Predicted lessons from optimizing an antibody Fv against a DUF1902 domain-containing protein

The target is a DUF1902 domain-containing protein from Candidatus Competibacteraceae, and the sequence shown may be only one domain of it. The binder is an antibody Fv, a heavy and a light variable domain. All structures and binding outcomes here were computed by models; none was measured in a lab.

Target sequence: MTTLEIRAIWDDEAQVWYSVSDEVPGLCVEARTLDELIDIATALTPELLEANRMTPVDPVQLHITAERTTLAKAA

Starting binder, heavy chain then light chain: VH: QVQLQESGPGLVKPSQTLSLTCSFSGFTSSSYGSSLGWIRQPSGKGLEWLAHILQLRKKFYNPSLKSRLTISKDTSKNQVSLKITSVTAADTAVYFCARIDLAFFIIDDWGQGTLVTVSS VL: DIQMTQSTSSLSASVGDRVTITCRASQDIKNFLSWYQQKPGKAVKLLIYYADSLESGVPSRFSGSGSGTDYTLTISSLQQEDFATYFCLQFLGHSITFGQGTKLEIK

Modelled complex:
């Protein structure tokens, strides 16, 4: 099992999640929800690895960490 | 066929804001991995990437210029725009609009460029 | 920030010559390097992507090679239309850095 790291980061200005990954080169996705980002990343990663000549011999697992900062207002 | 056409002011005075617009056609911006951006080239010098903007408007800026740059996109007009604040003579360059393919990490289409001169 | 260096700013050659242009990155760019041709008054043209893949419509006399930090563009038999400026581009992650370019001039 090959595990690849993907960071999902919320962009508050654009109101989207976007991906950052050193281990899946070319994975530069944006989506309105985290679940949608995960679906796109899961679908594209095998194709990107193959196009970049990095196809592993064993199954690929994605480890996705998400980060978002938000304000908590005083009542 | 992809078409990118830059429009700019030609001449801008120091300390003013430089505004550029690119009209684009011949591709859908809904393609995953496709974005639009700006690159400049001062006379006799190398190329410098400025910014690009994704389909849902996620923006990336050259870190050395980020405080002065604003990229935006008007989908209804098929236009992408760039503003550079507080210009100096160092901002004199040919400015290119570009289509950037993030799946292959290339610039697959370039506009012809528009010259902007910063002078008193 | 990743620096790209083209060690030769200008190169003189004759039609029929084999020409090589090199580009060095300040760190491993994992073959995310592309080569471009720039001529005055013409749109910039992509030649090579992923270090060694030829773009559709580009003549087979152009080839790319290299890995890690060192990359090379080769023109196997120079033609009259190949006199231009050539530059490399790295695009690892979300920022783009260019080599300063190599002007290929007729001897």
């Amino acid at each position: 099992m090959t595990t690849l790291e993907i960071r999902a980061i919320w962009d508050d200005e654009a109101q989207v999640w976007y991906s950052v990954s050193d281990e899946v080169p070319g994975l530069c996705v944006e989506a309105r929800t985290l679940d949608e980002l995960i679906d796109i990343a899961t679908a594209l990663t095998p194709e990107l690895l193959e196009a970049n000549r990095m196809t592993p011999v064993d199954p690929v697992q994605l480890h996705i960490t998400a980060e978002r900062t938000t304000l908590a207002k005083a009542a | 066929q992809v078409q990118l056409q830059e429009s700019g002011p030609g001449l801008v005075k120091p300390s003013q804001t430089l505004s550029l617009t690119c009209s684009f056609s011949g591709f859908t911006s809904s393609s995953y991995g496709s974005s639009l951006g700006w690159i400049r080239q001062p006379s006799g010098k190398g190329l410098e990437w400025l910014a690009h903007i994704l389909q849902l408007r996620k923006k990336f800026y050259n870190p050395s210029l980020k405080s002065r740059l604003t990229i935006s996109k008007d989908t209804s007009k098929n236009q992408v725009s760039l503003k550079i604040t507080s210009v100096t003579a160092a901002d004199t360059a040919v400015y290119f609009c570009a289509r950037i393919d993030l799946a292959f990490f290339i610039i697959d289409d370039w506009g012809q460029g528009t010259l902007v001169t910063v002078s008193s | 920030d990743i620096q790209m260096t083209q060690s030769t700013s200008s190169l003189s050659a004759s039609v029929g010559d084999r020409v090589t242009i090199t580009c060095r990155a300040s760190q491993d760019i994992k073959n995310f390097l592309s080569w471009y041709q720039q001529k005055p008054g013409k749109a910039v043209k992509l030649l090579i992507y992923y270090a060694d893949s030829l773009e559709s419509g580009v003549p087979s006399r152009f080839s790319g090679s290299g890995s890690g930090t060192d990359y090379t563009l080769t023109i196997s038999s120079l033609q009259q239309e190949d006199f231009a400026t050539y530059f490399c581009l790295q695009f690892l992650g979300h920022s783009i850095t260019f080599g300063q370019g190599t002007k290929l001039e007729i001897k």

Numbering runs sequentially along each chain. H: marks the binder's heavy chain and L: its light chain; target residues have no prefix. The site combines a helix face (Ile40, Leu44, Glu47, Leu48, Ala51, Asn52), strand residues (Asp11, Val16, Tyr18, Ser19, Val20) and loops that include Glu13, Pro25, Gly26, Cys28, Glu30, Arg32 and Arg53. It is therefore part greasy and part charged. In the starting model, the heavy chain covered the Glu30 loop and the light chain sat near Asn52 and Arg53. Each trial below was built on the current lead, meaning the best design up to that point.

1. Trial 1 combined H:Y32G and H:L56I. Predicted binding by this variant trailed that of the starting design by a wide margin, so the lead stayed put. H:Tyr32 had rested against Leu44. H:Leu56 had covered Val16, Glu30, Ala31 and Arg32, with its backbone hydrogen-bonded to Glu30. The model found no trustworthy placement for the variant, so its new contacts can't be read. Glycine has no side chain to cover Leu44, which may have contributed, but the two mutations weren't separated.

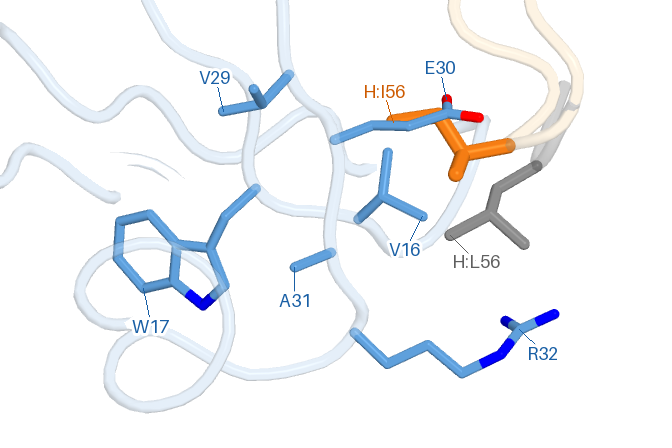
H:L56I near Val16, Trp17, Val29, Glu30, Ala31 and Arg32, with the variant laid onto the earlier pose; the old side chain is gray, the new one orange and the target's residues blue. These views use one predicted model apiece and draw its polar contacts as dashes; a bond that most other predictions lack is treated as absent in the text.

2. Trial 2 combined H:Y32W and H:F105Y. Our calculations indicated that the pair was roughly neutral toward complex formation, and the lead was kept. H:Trp32 still lay against Leu44, as the tyrosine had. H:Tyr105 kept the phenylalanine's contact with Gly26 and added Cys28, while L:Tyr50 lost a hydrogen bond to Asn52. Both swaps exchanged one aromatic ring for another, which probably explains why so little moved.

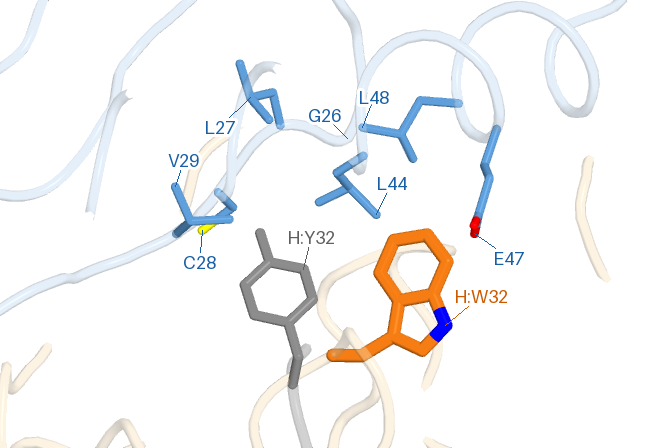
H:Y32W near Gly26, Leu27, Cys28, Val29, Leu44, Glu47 and Leu48.

3. Trial 3 combined H:L102I and H:F104H. After these mutations, the predicted affinity for the target was higher, and both were carried into a new current lead. H:Ile102 touched Cys28 just as the leucine had. H:His104 only grazed Ala51, where the phenylalanine had made no lasting contact. Elsewhere, H:Phe60 reached Cys28 and H:Phe105 reached Pro25, but L:Tyr50 lost its hydrogen bond to Asn52. The extra greasy contacts may have helped, though the mutated residues themselves show no obvious cause.

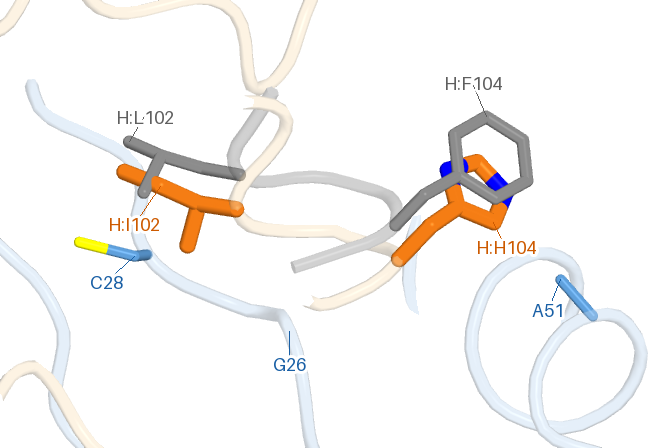
H:L102I and H:F104H near Gly26, Cys28 and Ala51.

4. Trial 4 combined H:Y32L, H:L56E, L:F32K and L:Y50W. Binding strength for this variant was predicted to be far lower than for the current lead, which was retained. In that lead, the side chain of H:Tyr32 hydrogen-bonded to the backbone of Gly26 and touched Val29 and Leu44. H:Leu56 covered Val16 and residues 30 to 32, L:Phe32 met Pro25 and Asn52, and L:Tyr50 held Asn52 and Arg53. No reliable pose emerged for the variant. Losing the aromatic ring at L:32 is one plausible cost, but four changes at once can't be untangled.

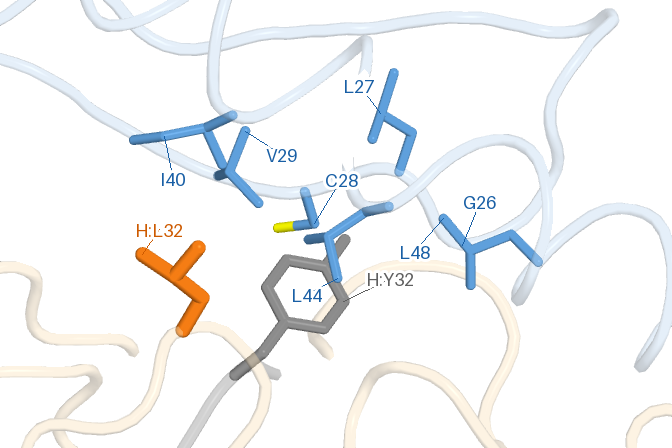
H:Y32L near Gly26, Leu27, Cys28, Val29, Ile40, Leu44 and Leu48.

5. Trial 5 combined H:Y32S and L:F32L. By prediction, this variant engaged the target less strongly than the current lead did, and neither mutation was kept. H:Ser32 had no lasting contact, so the tyrosine's hydrogen bond to the Gly26 backbone and its contacts with Val29 and Leu44 were gone. L:Leu32 merely skimmed Pro25, Gly26 and Asn52. The binder also shifted: L:Tyr50 moved onto Ala51 and gave up Asn52 and Arg53. Both new side chains are smaller and lack a ring, which probably left the surface less well covered.

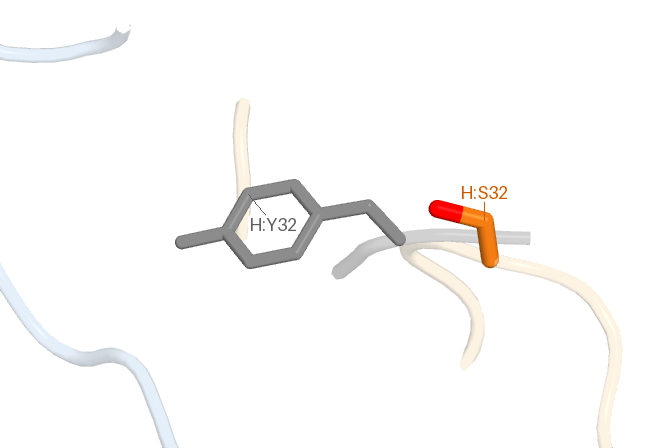
H:Y32S, with the old binder laid onto the new pose; no target residue is close enough to be drawn.

6. Trial 6 combined H:L56V and H:I102F. Now, when it comes to this pair, predicted binding to the target got much worse, and the current lead stood. H:Leu56 had covered Val16, Glu30, Ala31 and Arg32 and hydrogen-bonded to Glu30 through its backbone, while H:Ile102 had touched Cys28. The model gave no dependable pose to show what replaced those contacts. Valine, like the isoleucine in trial 1, branches right beside the backbone, and that shape may suit position 56 poorly. H:I102F could equally have played a part.

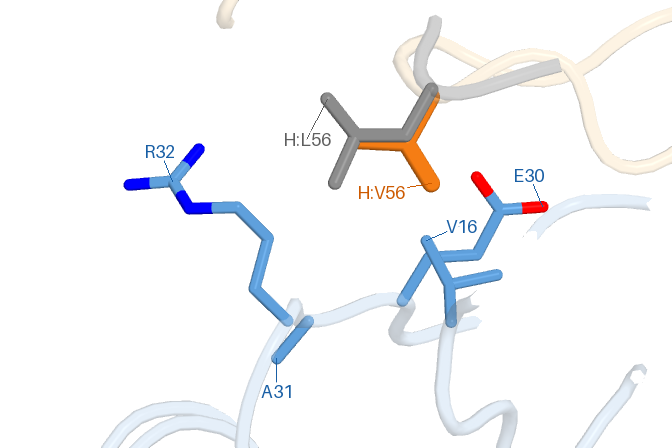
H:L56V near Val16, Glu30, Ala31 and Arg32.

7. Trial 7 combined H:K58N and H:I102S. Predicted binding by this variant trailed that of the current lead by a long way, so nothing changed hands. H:Lys58 had formed a salt bridge with Asp11, lain against Asp11 and Tyr18, and hydrogen-bonded to Glu30 through its backbone. H:Ile102 had been on Cys28. The variant's pose was too uncertain to interpret. Asparagine is neutral and can't form a salt bridge with Asp11, a likely part of the loss, although H:I102S also swapped a greasy side chain for a polar one.

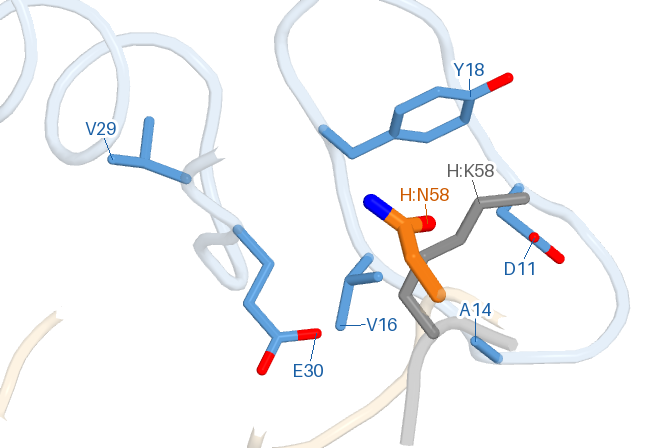
H:K58N near Asp11, Ala14, Val16, Tyr18, Val29 and Glu30, with the variant laid onto the earlier pose.

8. Trial 8 combined H:G33L and L:F32Y. Our calculations indicated that the pair favored complex formation with the target, and both mutations went into a new current lead. H:Gly33 had made no lasting contact; H:Leu33 lay against Leu44 and Leu48. L:Tyr32 kept the phenylalanine's contacts with Pro25 and Asn52 and added a hydrogen bond to Asn52. H:Leu54 gained Cys28, and H:Arg57 gained Ala14, including a hydrogen bond to its backbone. In exchange, H:Lys59 lost its salt bridge with Glu13 and L:Tyr50 its packing against Asn52. A greasy side chain meeting two leucines is a sensible partial explanation.

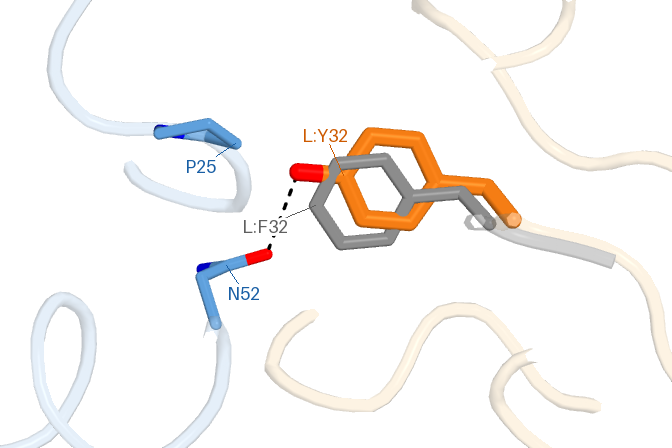
L:F32Y near Pro25 and Asn52.

9. Trial 9 combined H:L33I, H:L54N, H:A103F and L:S53Q. After these mutations, the predicted affinity for the target was much lower, and the current lead was untouched. There, H:Leu33 had covered Leu44 and Leu48, H:Leu54 had met Cys28 and Glu30, H:Ala103 had grazed Leu48 and Ala51, and L:Ser53 had hydrogen-bonded to Arg53. The model couldn't place the variant with confidence. Putting polar asparagine where leucine had met Cys28 may have hurt, but no single mutation can be blamed.

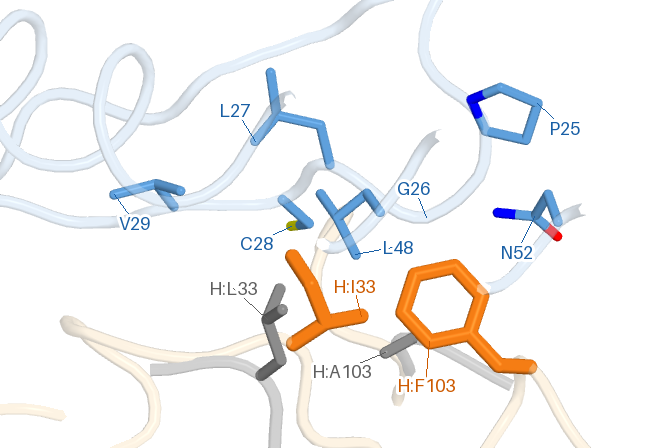
H:L33I and H:A103F near Pro25, Gly26, Leu27, Cys28, Val29, Leu48 and Asn52.

10. Trial 10 combined H:L33Q and H:L54F. Binding strength for this variant was predicted to be far lower than for the current lead, which was kept. H:Gln33 lost Leu44 and Leu48 and only skimmed Glu47. H:Phe54, by contrast, held on to both Cys28 and Glu30. H:Ile102 also came away from Gly26, and H:Arg57 no longer sat near the like-charged Arg32. Polar glutamine is a poor match for two leucines, so H:L33Q looks the likelier culprit, though it wasn't tested alone.

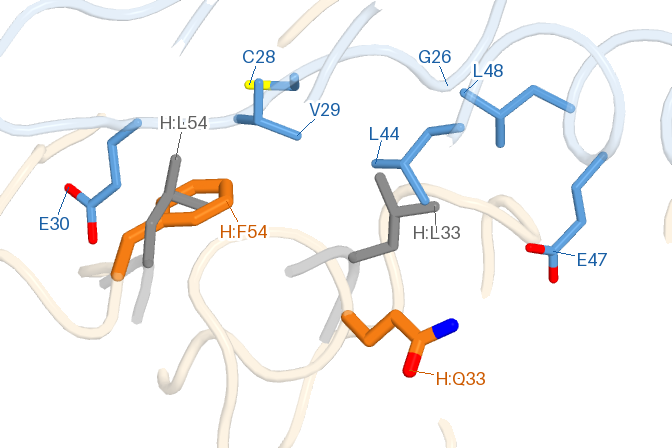
H:L33Q and H:L54F near Gly26, Cys28, Val29, Glu30, Leu44, Glu47 and Leu48.

11. Trial 11 combined H:L33I and L:S53G. By prediction, this variant engaged the target less strongly than the current lead did, and both mutations were dropped. H:Ile33 kept Leu44 but lost Leu48, and H:Tyr32 came off Leu44 too. L:Gly53 just brushed Arg53, where the serine had made a hydrogen bond. Glycine has no side chain to replace that bond, so both ends of the interface probably weakened.

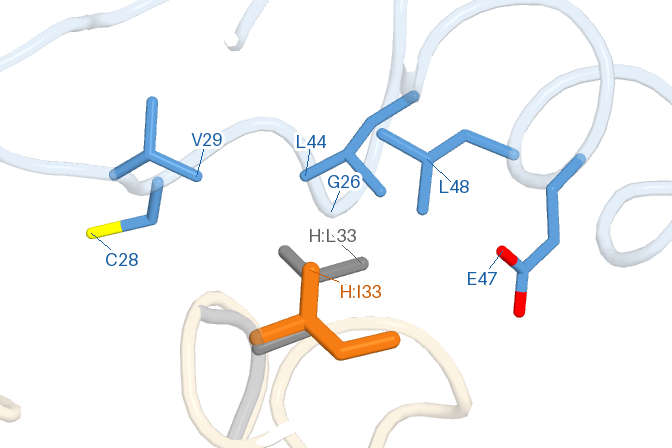
H:L33I near Gly26, Cys28, Val29, Leu44, Glu47 and Leu48.

12. Trial 12 combined L:Y32T and L:H94V. Now, when it comes to this pair, predicted binding to the target got worse, and the current lead remained. L:Thr32 only grazed Asn52, losing the tyrosine's contact with Pro25 and its hydrogen bond to Asn52. L:Val94 skimmed Cys28, which the histidine had covered. L:Tyr50 gained Ala51, but H:Arg57 lost its hydrogen bond to the Ala14 backbone and its proximity to Arg32. Threonine is small and has no ring, a reasonable cause of the poorer cover at Pro25.

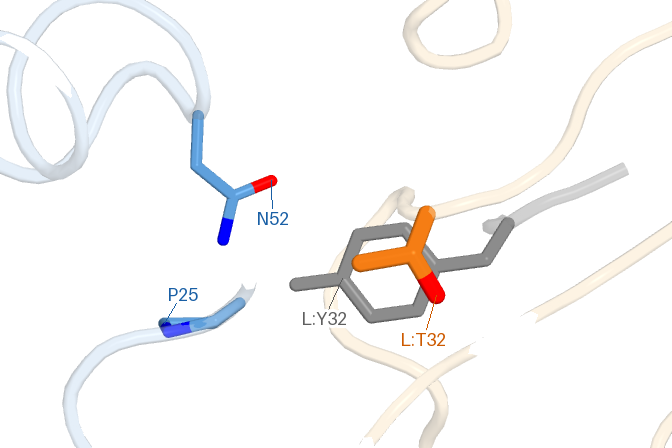
L:Y32T near Pro25 and Asn52.

13. Trial 13 combined H:Y32R, H:K58N, L:Y50Q and L:S53D. Predicted binding by this variant trailed that of the current lead by a large margin, and none of the four was adopted. H:Tyr32 had lain on Ile40 and Leu44. H:Lys58 had its salt bridge with Asp11 and contacts with Tyr18 and Glu30. L:Tyr50 had hydrogen-bonded to the Asn52 backbone and touched Arg53, and L:Ser53 had hydrogen-bonded to Arg53. No firm pose showed what followed. Losing the positive charge opposite Asp11 again seems a likely contributor, but only one of four.

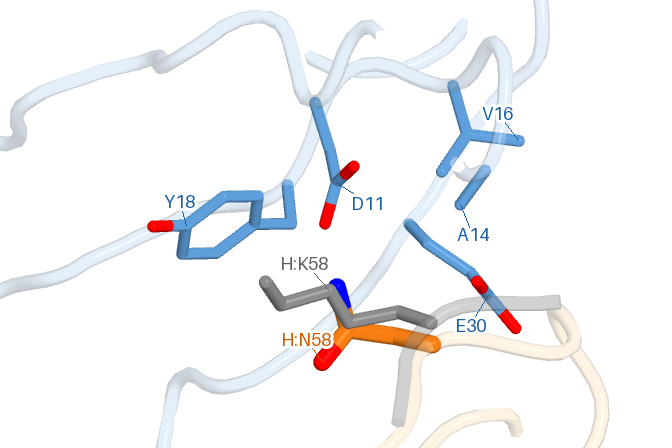
H:K58N near Asp11, Ala14, Val16, Tyr18 and Glu30, with the variant laid onto the earlier pose.

14. Trial 14 combined H:L54M and L:Y32I. Our calculations indicated that the pair disfavored complex formation with the target, so the current lead held. H:Met54 kept Glu30 but lost Cys28. L:Ile32 only skimmed Pro25 and Asn52. The pose shifted, restoring the salt bridge between H:Lys59 and Glu13 and putting L:Tyr50 on Ala51, while H:Leu33 lost Leu48 and H:Arg57 lost Ala14. Isoleucine's side chain can't hydrogen-bond to Asn52 as tyrosine's did, which may be part of the story.

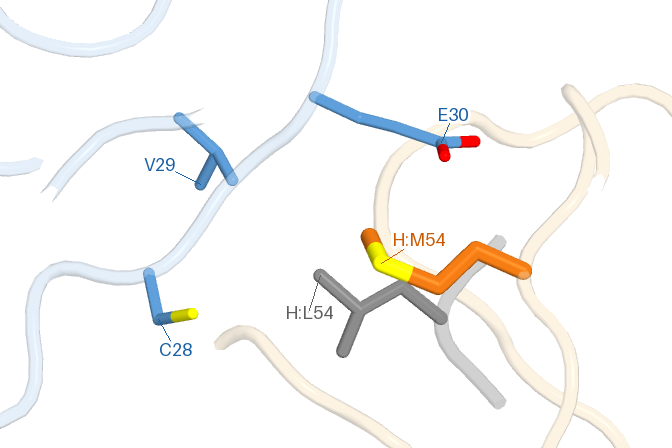
H:L54M near Cys28, Val29 and Glu30.

15. Trial 15 combined H:Y32H, H:I102F, H:A103L and H:F105L. After these mutations, the predicted affinity for the target was higher, and all four joined a new current lead. H:His32 kept Ile40 but gave up Leu44. H:Phe102 held Gly26 and added Cys28. H:Leu103 lay against Glu47, Leu48 and Ala51, where alanine had only grazed the last two. H:Leu105 kept Pro25 and Gly26. H:Lys59 regained its salt bridge with Glu13, while H:Arg57 lost Ala14 and a backbone hydrogen bond to Glu30. The larger greasy side chain at 103 is a plausible source of the gain, but the four weren't separated.

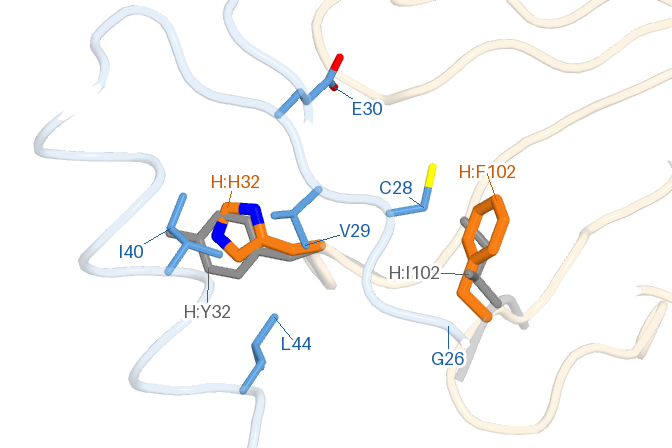
H:Y32H and H:I102F near Gly26, Cys28, Val29, Glu30, Ile40 and Leu44.

16. Trial 16 combined H:R57G and L:K30R. Binding strength for this variant was predicted to be higher than for the current lead, and both mutations were carried into a new one. H:Gly57 skimmed Ala14 and Glu30, much as the arginine had. L:Lys30 had made no lasting contact, whereas the side chain of L:Arg30 hydrogen-bonded to the backbone of Asp22. That new bond may account for some of the improvement; the contacts at H:57 offer no explanation.

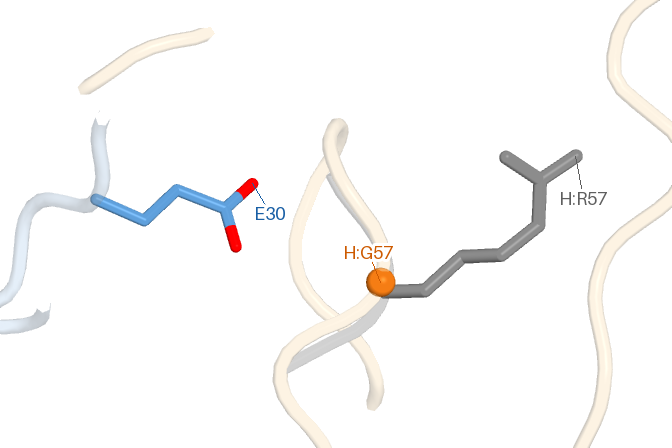
H:R57G near Glu30.

17. Trial 17 combined H:Q55S and L:H94N. By prediction, this variant engaged the target about as strongly as the current lead did, so the lead wasn't replaced. H:Ser55 kept the backbone hydrogen bond to Glu30 and added one from its side chain. L:Asn94 lost Cys28 and only brushed Val20. The gain and the loss may have roughly cancelled.

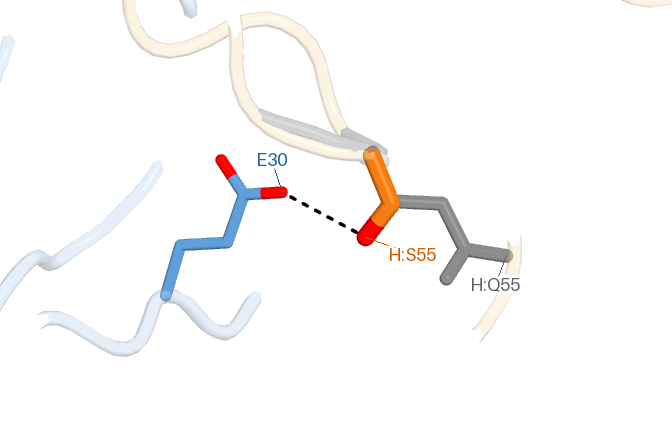
H:Q55S near Glu30.

The overall best was therefore the design from trial 16, predicted to bind far better than the start. Relative to that start it carries H:Y32H, H:G33L, H:R57G, H:L102F, H:A103L, H:F104H, H:F105L, L:K30R and L:F32Y.

Final binder, heavy chain then light chain: VH: QVQLQESGPGLVKPSQTLSLTCSFSGFTSSSHLSSLGWIRQPSGKGLEWLAHILQLGKKFYNPSLKSRLTISKDTSKNQVSLKITSVTAADTAVYFCARIDFLHLIIDDWGQGTLVTVSS VL: DIQMTQSTSSLSASVGDRVTITCRASQDIRNYLSWYQQKPGKAVKLLIYYADSLESGVPSRFSGSGSGTDYTLTISSLQQEDFATYFCLQFLGHSITFGQGTKLEIK

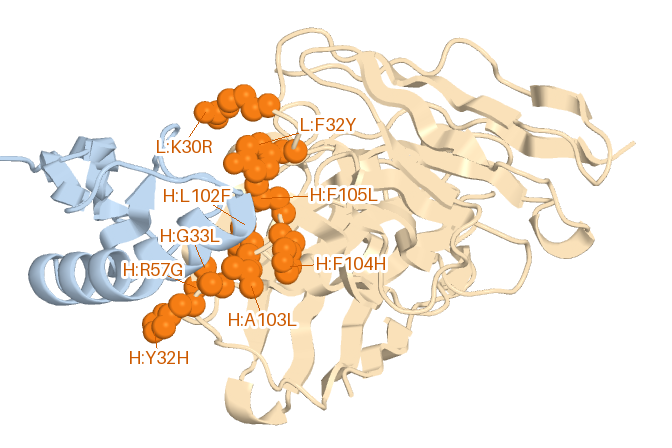
The whole final complex, with the target pale blue, the binder pale orange and the side chains that differ from the start shown as orange spheres.

So what does this target want from a binder, as far as the predictions go? Mutations always came in groups, so treat these as leanings.

Against the helix, they favor leucine at H:33 and H:103, facing Leu44, Leu48 and Ala51. Isoleucine and glutamine at H:33 appeared only in losing sets. H:32 looks more forgiving: tryptophan was neutral in company and histidine was part of an improvement, but glycine, serine, leucine and arginine all sat in losing sets.

Around the Glu30 loop, keep leucine at H:56 and H:54. Every replacement tried at either position came with a loss. Keep lysine at H:58 to pair with Asp11, since both sets containing asparagine there fell far behind. Near Gly26 and Cys28, greasy side chains at H:102 and H:105 fit the best model, although phenylalanine at H:102 also appeared in a losing set.

On the light chain, favor tyrosine at L:32, which offers a ring for Pro25 and a hydrogen bond to Asn52; lysine, leucine, threonine and isoleucine all appeared in losing sets. Tyrosine at L:50 and serine at L:53 are worth keeping for Asn52 and Arg53, and arginine at L:30 may add a hold on Asp22. L:94 seems less critical, as asparagine there was part of a neutral pair.

What to avoid, then, is polar side chains facing the helix leucines, loss of the positive charge opposite Asp11, and loss of the ring beside Pro25.